Researcher: The target is a CBM2 domain-containing protein: MEEPYMSRIGRVLMGVALTLAGIAGPAGAARADATGAACEVTYRAFRYTGGFTAGITISNTGTVAIYGWTFRFPLDTSATVVDMWNADLESDTGTIVAHDLGWNADVLPGKAIDIGFRADGTSGTPSSFTVNDLPCQVAA

The starting design is a 67-residue minibinder: DDRSESDIQVLIEILEKIAELAERLEAAGSSGMSEATRRWLRSELRFLIQLAARFLRHILRRRRRRQ

Folding the sequences together gives this model.
């Protein structure tokens, strides 16, 4: 009788609570910061034999200004970023890590910045992006 | 150096694709292409032109720093 009693009552109550929490903040999706911080990323790439070149727009869609940023996104491990513009590249494989250059460090609400890179290898569109550990919405 | 030659080759690839898509849009003229496809072509052209310009500016900035 281990499963019916404990599983049944516990699962129902926890399931309802998790469902309500999930409605307020979906578990598998990017969320806005409780302080009103939010970001959106557009990622597009041009692919050719042996590599690709990508353009990225990072938009501040929240009500809180960004003052200095660290930008992160995954690429397939077969891909290596060989050059990046408008950002200071720190990590060039796996989880890509890049920083502002000072002149583009401030992204006020409603504003956006553009960065780009050239890579060897192949990778699809990254599944997620973060700015200062805030998950960004991915625009279509 | 080898990076400079690779950069130029990539820029040529982008410019050739721009030319190809521009010709497709022009040839579509008054018929034979859906409005959704036409919007996609215009969007792709805007992306590639912006990509080429930003990439070229980056190459030129990098060359000045090496001098």
């Amino acid at each position: 009788m281990e499963e019916p009693y404990m599983s049944r009552i516990g699962r129902v109550l926890m399931g309802v609570a998790l469902t309500l929490a999930g409605i307020a903040g979906p578990a598998g999706a990017a969320r806005a910061d409780a302080t009103g911080a939010a970001c959106e990323v557009t990622y597009r790439a041009f692919r050719y034999t042996g590599g690709f070149t990508a353009g990225i727009t990072i938009s501040n869609t929240g009500t809180v200004a960004i003052y200095g940023w660290t930008f992160r996104f995954p690429l397939d491990t077969s891909a290596t970023v060989v050059d990046m513009w408008n950002a200071d590249l720190e990590s060039d494989t796996g989880t890509i890590v890049a920083h502002d250059l000072g002149w583009n460090a401030d992204v006020l609400p409603g504003k956006a910045i553009d960065i780009g890179f050239r890579a060897d290898g192949t990778s699809g569109t990254p599944s997620s992006f973060t700015v200062n550990d805030l998950p960004c919405q991915v625009a279509a | 150096d080898d990076r400079s030659e690779s950069d130029i080759q990539v820029l040529i690839e982008i410019l050739e694709k721009i030319a190809e898509l521009a010709e497709r849009l022009e040839a579509a003229g008054s018929s034979g292409m859906s409005e959704a496809t036409r919007r996609w072509l215009r969007s792709e052209l805007r992306f590639l032109i912006q990509l080429a310009a930003r990439f070229l500016r980056h190459i030129l900035r990098r060359r000045r720093r090496r001098q």

Modeller: None of these binders has been made or tested; their structures and binding effects are all predictions.

Researcher: The first trial makes two binder mutations, K17E in helix 1 and F55Y in helix 2. Is that better, worse or a tie?

Modeller: Better, by prediction. Position 17 rests against the target's F46 as either lysine or glutamate. Y55 keeps the phenylalanine's contact with target W85 and adds packing and a hydrogen bond to target R118. The new hydroxyl plausibly helps, but neither mutation can be credited alone. Both carry forward into the reference, the best design so far.

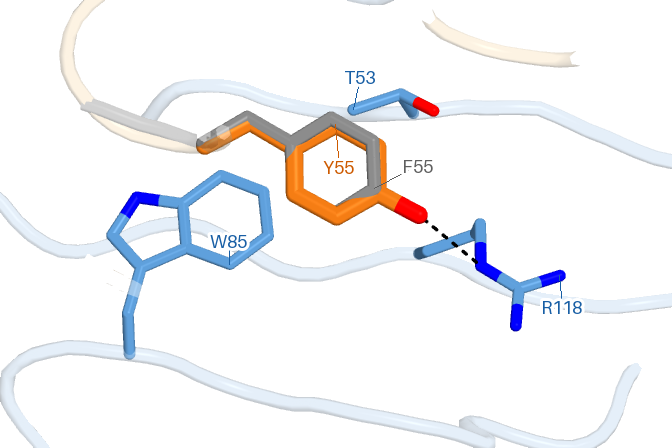
F55Y near target T53, W85 and R118, with the old side chain gray, the new one orange and target residues blue. In every panel, a dashed line is a polar contact in that particular model; the text goes by what most predictions agree on, which may be fewer bonds.

Researcher: How does S4A with R54H rank against that reference?

Modeller: Below it in predicted binding. Position 4, in helix 1, has no lasting target contact either way. In helix 2, R54 lies against the target's D114 and forms a salt bridge with it, whereas H54 leans on target W85, which binder L51 now also touches. Histidine is shorter and mostly neutral, so the lost bridge is the likely cost.

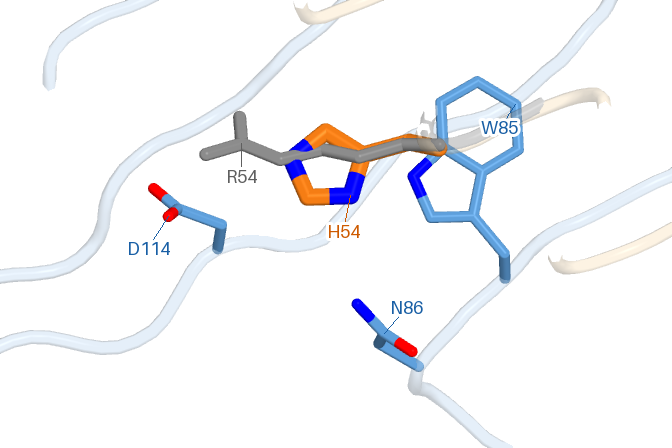
R54H with target W85, N86 and D114.

Researcher: Would E26S improve the binder?

Modeller: Probably not; predicted binding looks unchanged. Neither glutamate nor serine at this helix 1 position engages the target consistently, which fits the tie. The reference keeps E26.

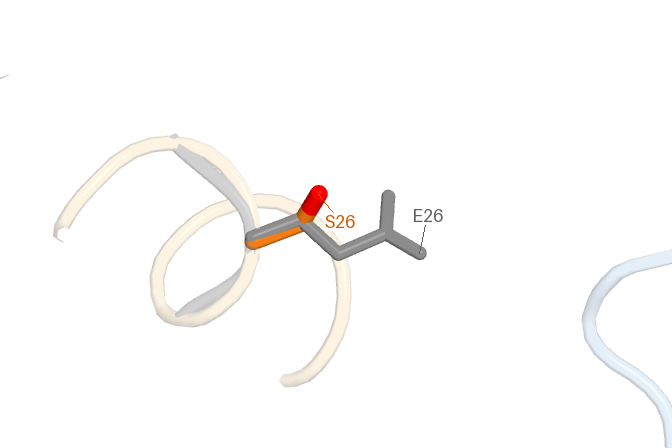
E26S, with the old binder overlaid on the new pose and no target residue near enough to draw.

Researcher: True or false: E17M with S43Q costs some binding.

Modeller: True, and the predicted loss is large. M17 still touches the target's F46, though without a charge. In helix 2, S43 hydrogen-bonds to target R44, which the longer glutamine only grazes. The binder's R61 also loses its hydrogen bond to target N86. Either mutation, or both, could be responsible.

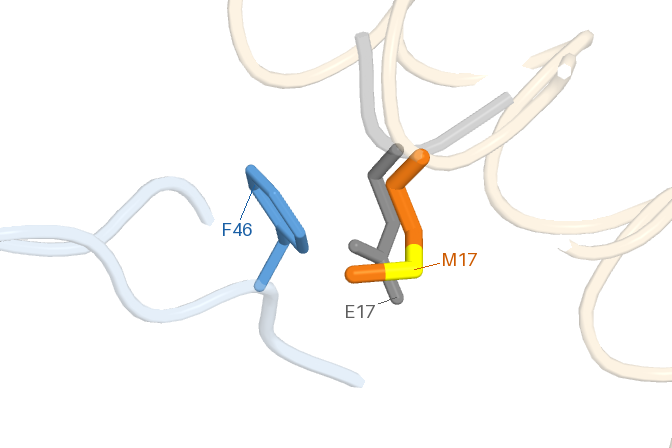
E17M beside target F46.

Researcher: Better, worse or tie for E17D with R62K?

Modeller: Predicted to be far worse. D17 stays against the target's F46 and gains a salt bridge to its R8, while K62, in helix 2, preserves the bridge to target D83. Binder L51 picks up target W85, but the hydrogen bond from binder R61 to target N86 disappears. These contacts hardly explain so large a drop; conserving both charges is evidently not enough.

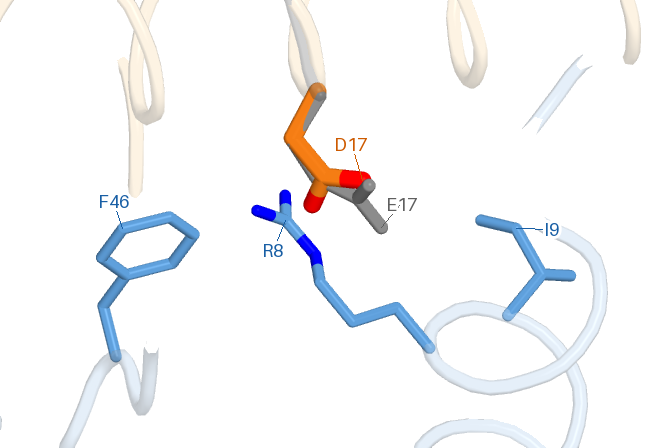
E17D with target R8, I9 and F46, the old binder overlaid on the new pose.

Researcher: Where does R54H rank on its own?

Modeller: Below the reference, as modelled. Position 54 again trades the salt bridge with target D114 for contact with target W85, and binder L51 also reaches that ring. So R54H hurts without S4A, suggesting that extra packing on the tryptophan cannot replace the charge pair.

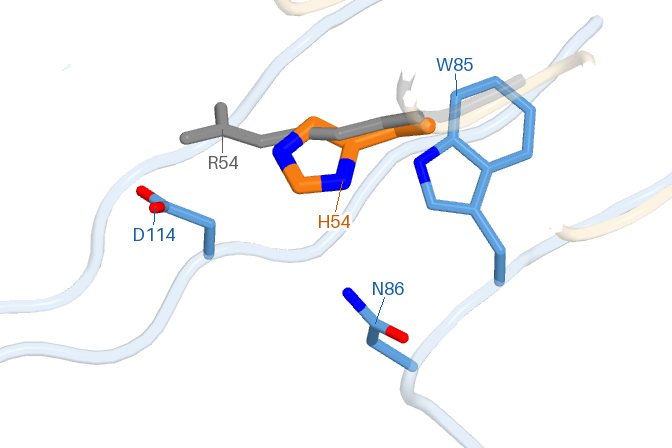
R54H beside target W85, N86 and D114.

Researcher: Would V10R together with F47A make a better binder?

Modeller: Probably not; the prediction is far worse. In the reference, V10 in helix 1 sits against the target's Y48 and R118, and F47 in helix 2 covers the target's strand residues R44 and A45. The variant cannot be placed reliably, so its contacts are unknown. Arginine might repel target R118, and alanine removes a broad packing surface, but this trial cannot separate the two.

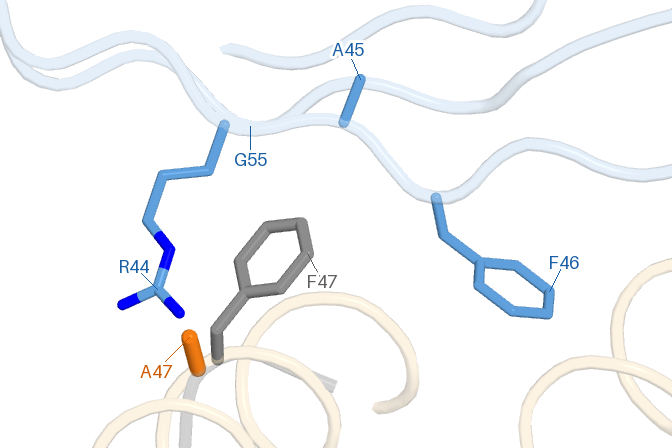
F47A with target R44, A45, F46 and G55, the variant overlaid on the earlier design's pose.

Researcher: True or false: H58K weakens binding.

Modeller: True, much of the predicted binding is lost. H58, in helix 2, hydrogen-bonds to the target's D83 and nestles against both it and W85. Lysine offers only a salt bridge to that aspartate, and the binder shifts. Its E13 reaches target T49 and its S43 backbone bonds to target R44, but its R54 loses target D114 and its Y55 loses the hydrogen bond to target R118. The histidine ring may help seat the helix.

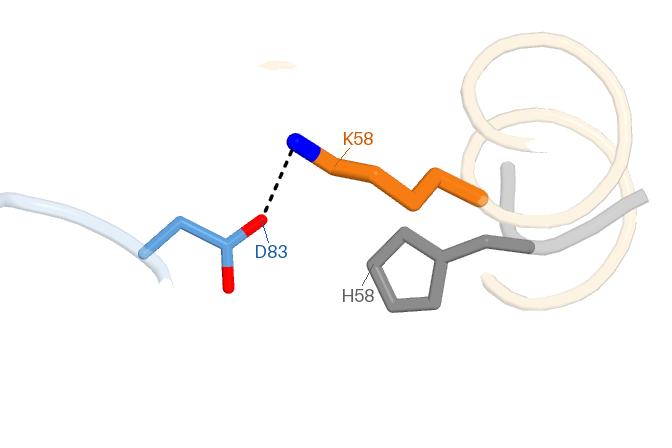
H58K with target D83, the old binder overlaid on the new pose.

Researcher: Which label fits E44D: better, worse or tie?

Modeller: Better, in the prediction. E44, in helix 2, forms a salt bridge with the target's R44. Aspartate instead engages a target loop, hydrogen-bonding to Y5 and S7, touching Y5 and I9, and pairing with R11. Binder E13 also gains a salt bridge to target R8, binder L21 meets target Y5, and the binder's S43 backbone bonds to target R44. The shorter acid seems to let the loop fit closely against the binder. E44D joins K17E and F55Y in the reference.

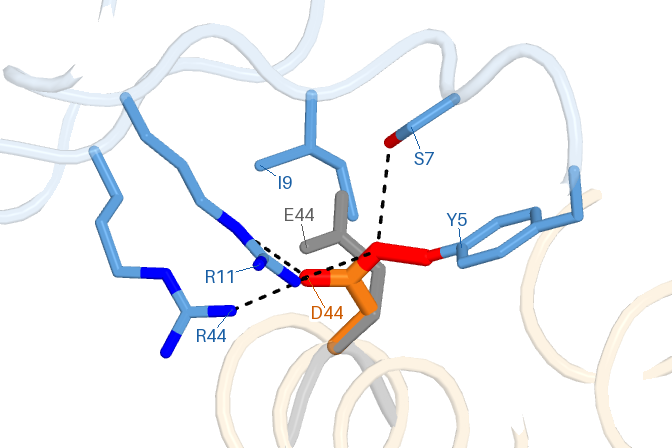
E44D with target Y5, S7, I9, R11 and R44, the old binder overlaid on the new pose.

Researcher: How does L51K compare with this updated reference?

Modeller: Far below it in predicted binding. L51, in helix 2, rests on the target's strand residue T53; with lysine, no dependable binding arrangement emerges. Burying a charge against this uncharged patch is probably costly.

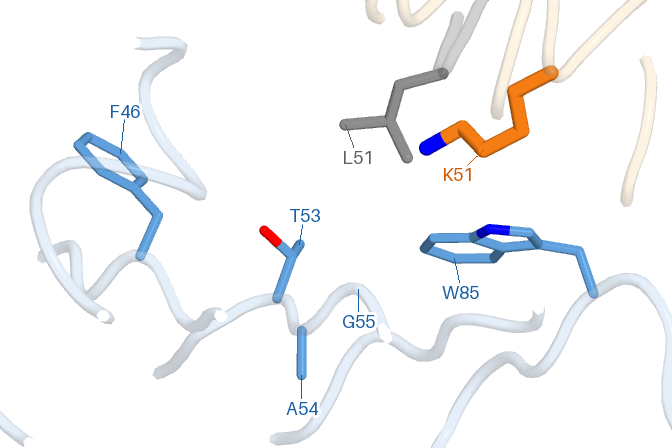
L51K with target F46, T53, A54, G55 and W85.

Researcher: Would W40F plus F47Y help?

Modeller: Probably not; modelled binding looks far worse. W40, in helix 2, only brushes the target's Y5 and R11, while F47 now fits against the target's I9, R44 and A45. The variant's placement is too uncertain to give new contacts. Position 47 is the more closely engaged, but the pair does not isolate it.

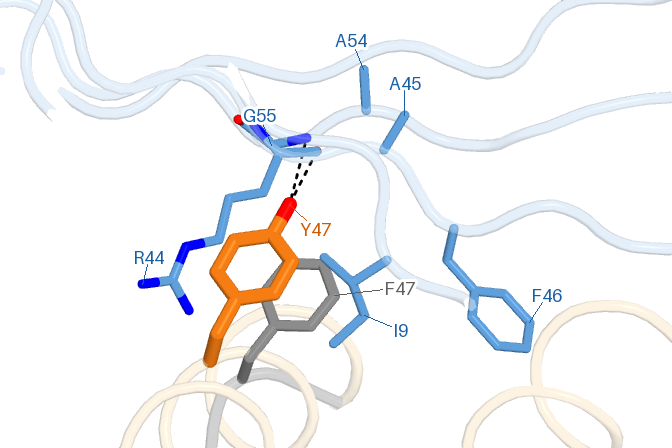
F47Y with target I9, R44, A45, F46, A54 and G55.

Researcher: True or false: with D44 in the binder, R54H costs binding.

Modeller: True, binding is predicted to fall. H54 gives up the salt bridge to target D114 and, along with binder L51, contacts target W85. The added loop contacts apparently do not make that bridge dispensable.

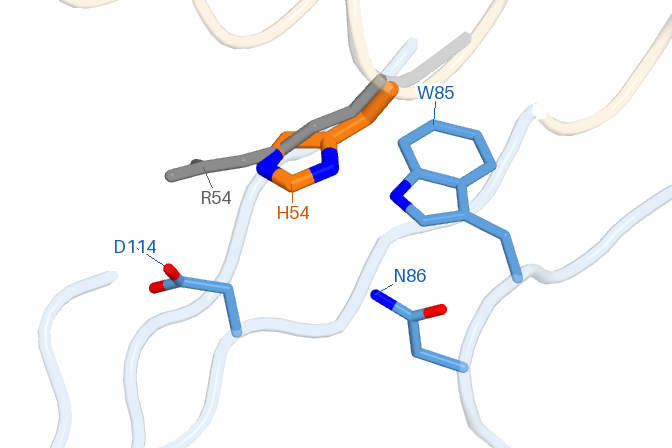
R54H near target W85, N86 and D114.

Researcher: Is E17I better, worse or a tie?

Modeller: Far worse, as computed. In this reference, E17 both lies against the target's F46 and forms a salt bridge with its R8. Isoleucine does neither, merely skimming target R47. The binder shifts: its I14 moves from target F46 to T53, its F47 gains target F46 and G55, and its L21 and D44 lose their packing against target Y5 and I9, respectively. Glutamate may help hold the binder against the loop.

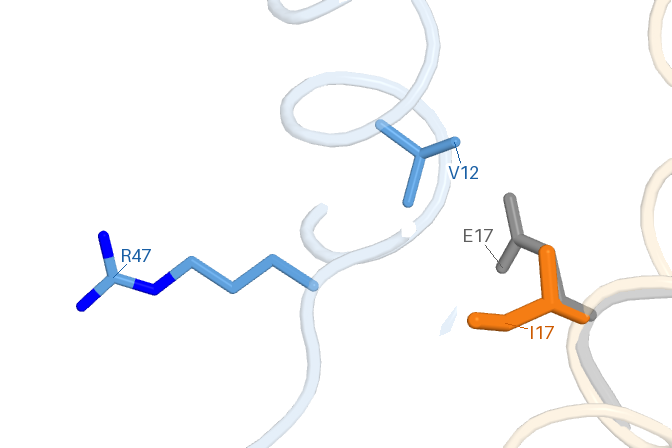
E17I with target V12 and R47, the old binder overlaid on the new pose.

Researcher: Where does R54H combined with H58K rank?

Modeller: Far below the reference, by prediction. H54 swaps target D114 for W85. K58 pairs with target D83 but brings its positive charge near target R118. Binder S6 and Y55 gain hydrogen bonds to target R118 and T53, respectively, while binder V10 and Y55 lose their packing against target R118 and W85. The new bonds apparently fall short of compensating.

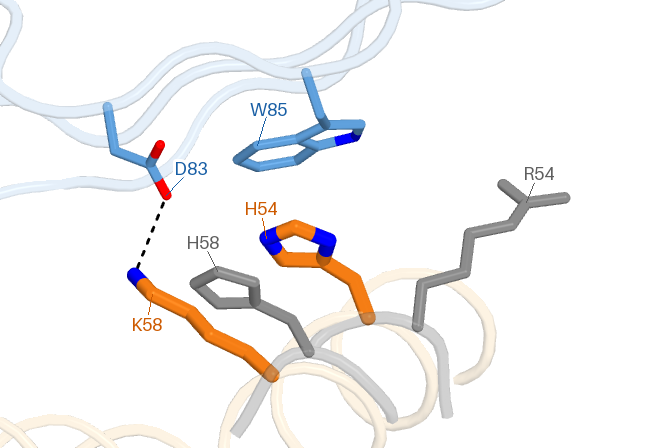
H58K and R54H with target D83 and W85, the old binder overlaid on the new pose.

Researcher: Would L51A be an improvement?

Modeller: Probably not; expected binding is far worse. Alanine loses the leucine's contact with target T53 and finds no steady replacement, although binder F47 gains target F46. Taken with L51K, this suggests the position needs both bulk and nonpolar character.

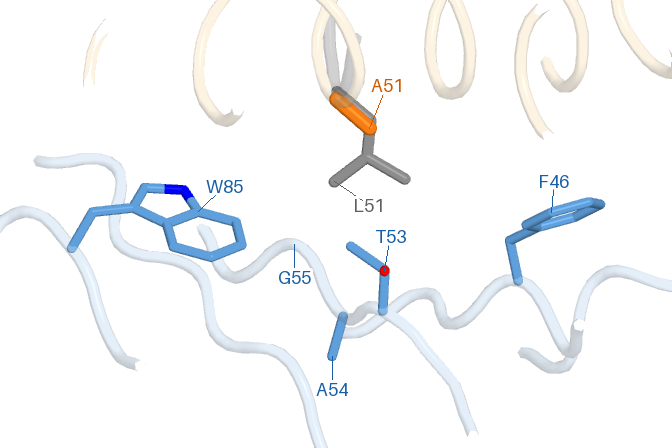
L51A with target F46, T53, A54, G55 and W85.

Researcher: True or false: H58K alone costs the current reference some binding.

Modeller: True, with a large predicted loss. A salt bridge to target D83 replaces the histidine's hydrogen bond and ring packing, and the lysine sits near the like-charged target R118. Binder R54 slips from target D114 onto W85, and binder V10 leaves target R118. Binder F47 and Y55 gain contacts with target F46 and Y48, but lysine again seems a poor substitute for the ring.

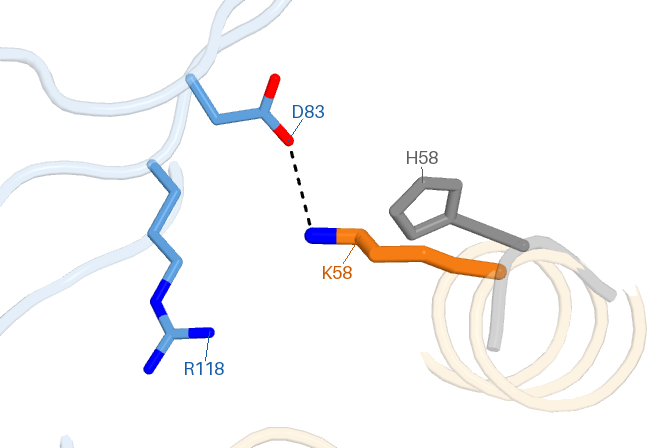
H58K with target D83 and R118, the old binder overlaid on the new pose.

Researcher: Better, worse or tie for F47Y by itself?

Modeller: Far worse, the prediction says. F47 fits against the target's I9, R44 and A45, whereas the tyrosine variant has no trustworthy placement. One added hydroxyl is enough, without W40F, perhaps because it lacks room or a hydrogen-bond partner there.

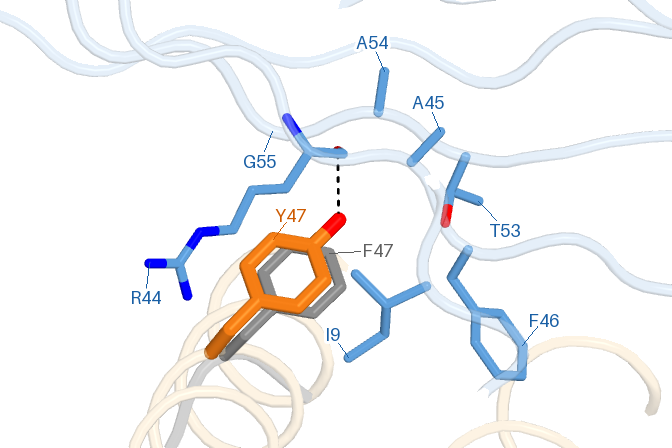
F47Y with target I9, R44, A45, F46, T53, A54 and G55.

Researcher: Which design comes out best overall?

Modeller: The one carrying K17E, E44D and F55Y. Its interface is confidently modelled, and it is predicted to bind better than the start: DDRSESDIQVLIEILEEIAELAERLEAAGSSGMSEATRRWLRSDLRFLIQLAARYLRHILRRRRRRQ

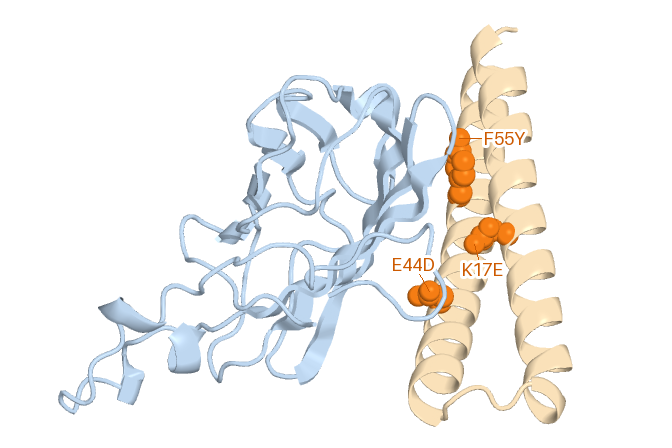
The final complex, with the target pale blue, the binder pale orange and side chains that differ from the start as orange spheres.

Researcher: What does this target want from a binder?

Modeller: The predictions favor a nonpolar center, with binder F47 against target I9, R44 and A45, and binder L51 against target T53. Toward the target's loop they favor acids of particular lengths: aspartate at binder position 44 for target Y5, S7 and R11, and glutamate at 17 for target R8 and F46. Further along helix 2, they favor arginine at 54 for target D114 and histidine at 58 for target D83 and W85. Binder Y55, V10, S43 and R62 also line the interface, though their evidence comes only from paired mutations.

The predictions argue against a hydroxyl on the ring at binder position 47, lysine or alanine at 51, isoleucine at 17, histidine at 54 and lysine at 58. A new salt bridge is not enough by itself; the favored side chains match the target in shape as well as charge.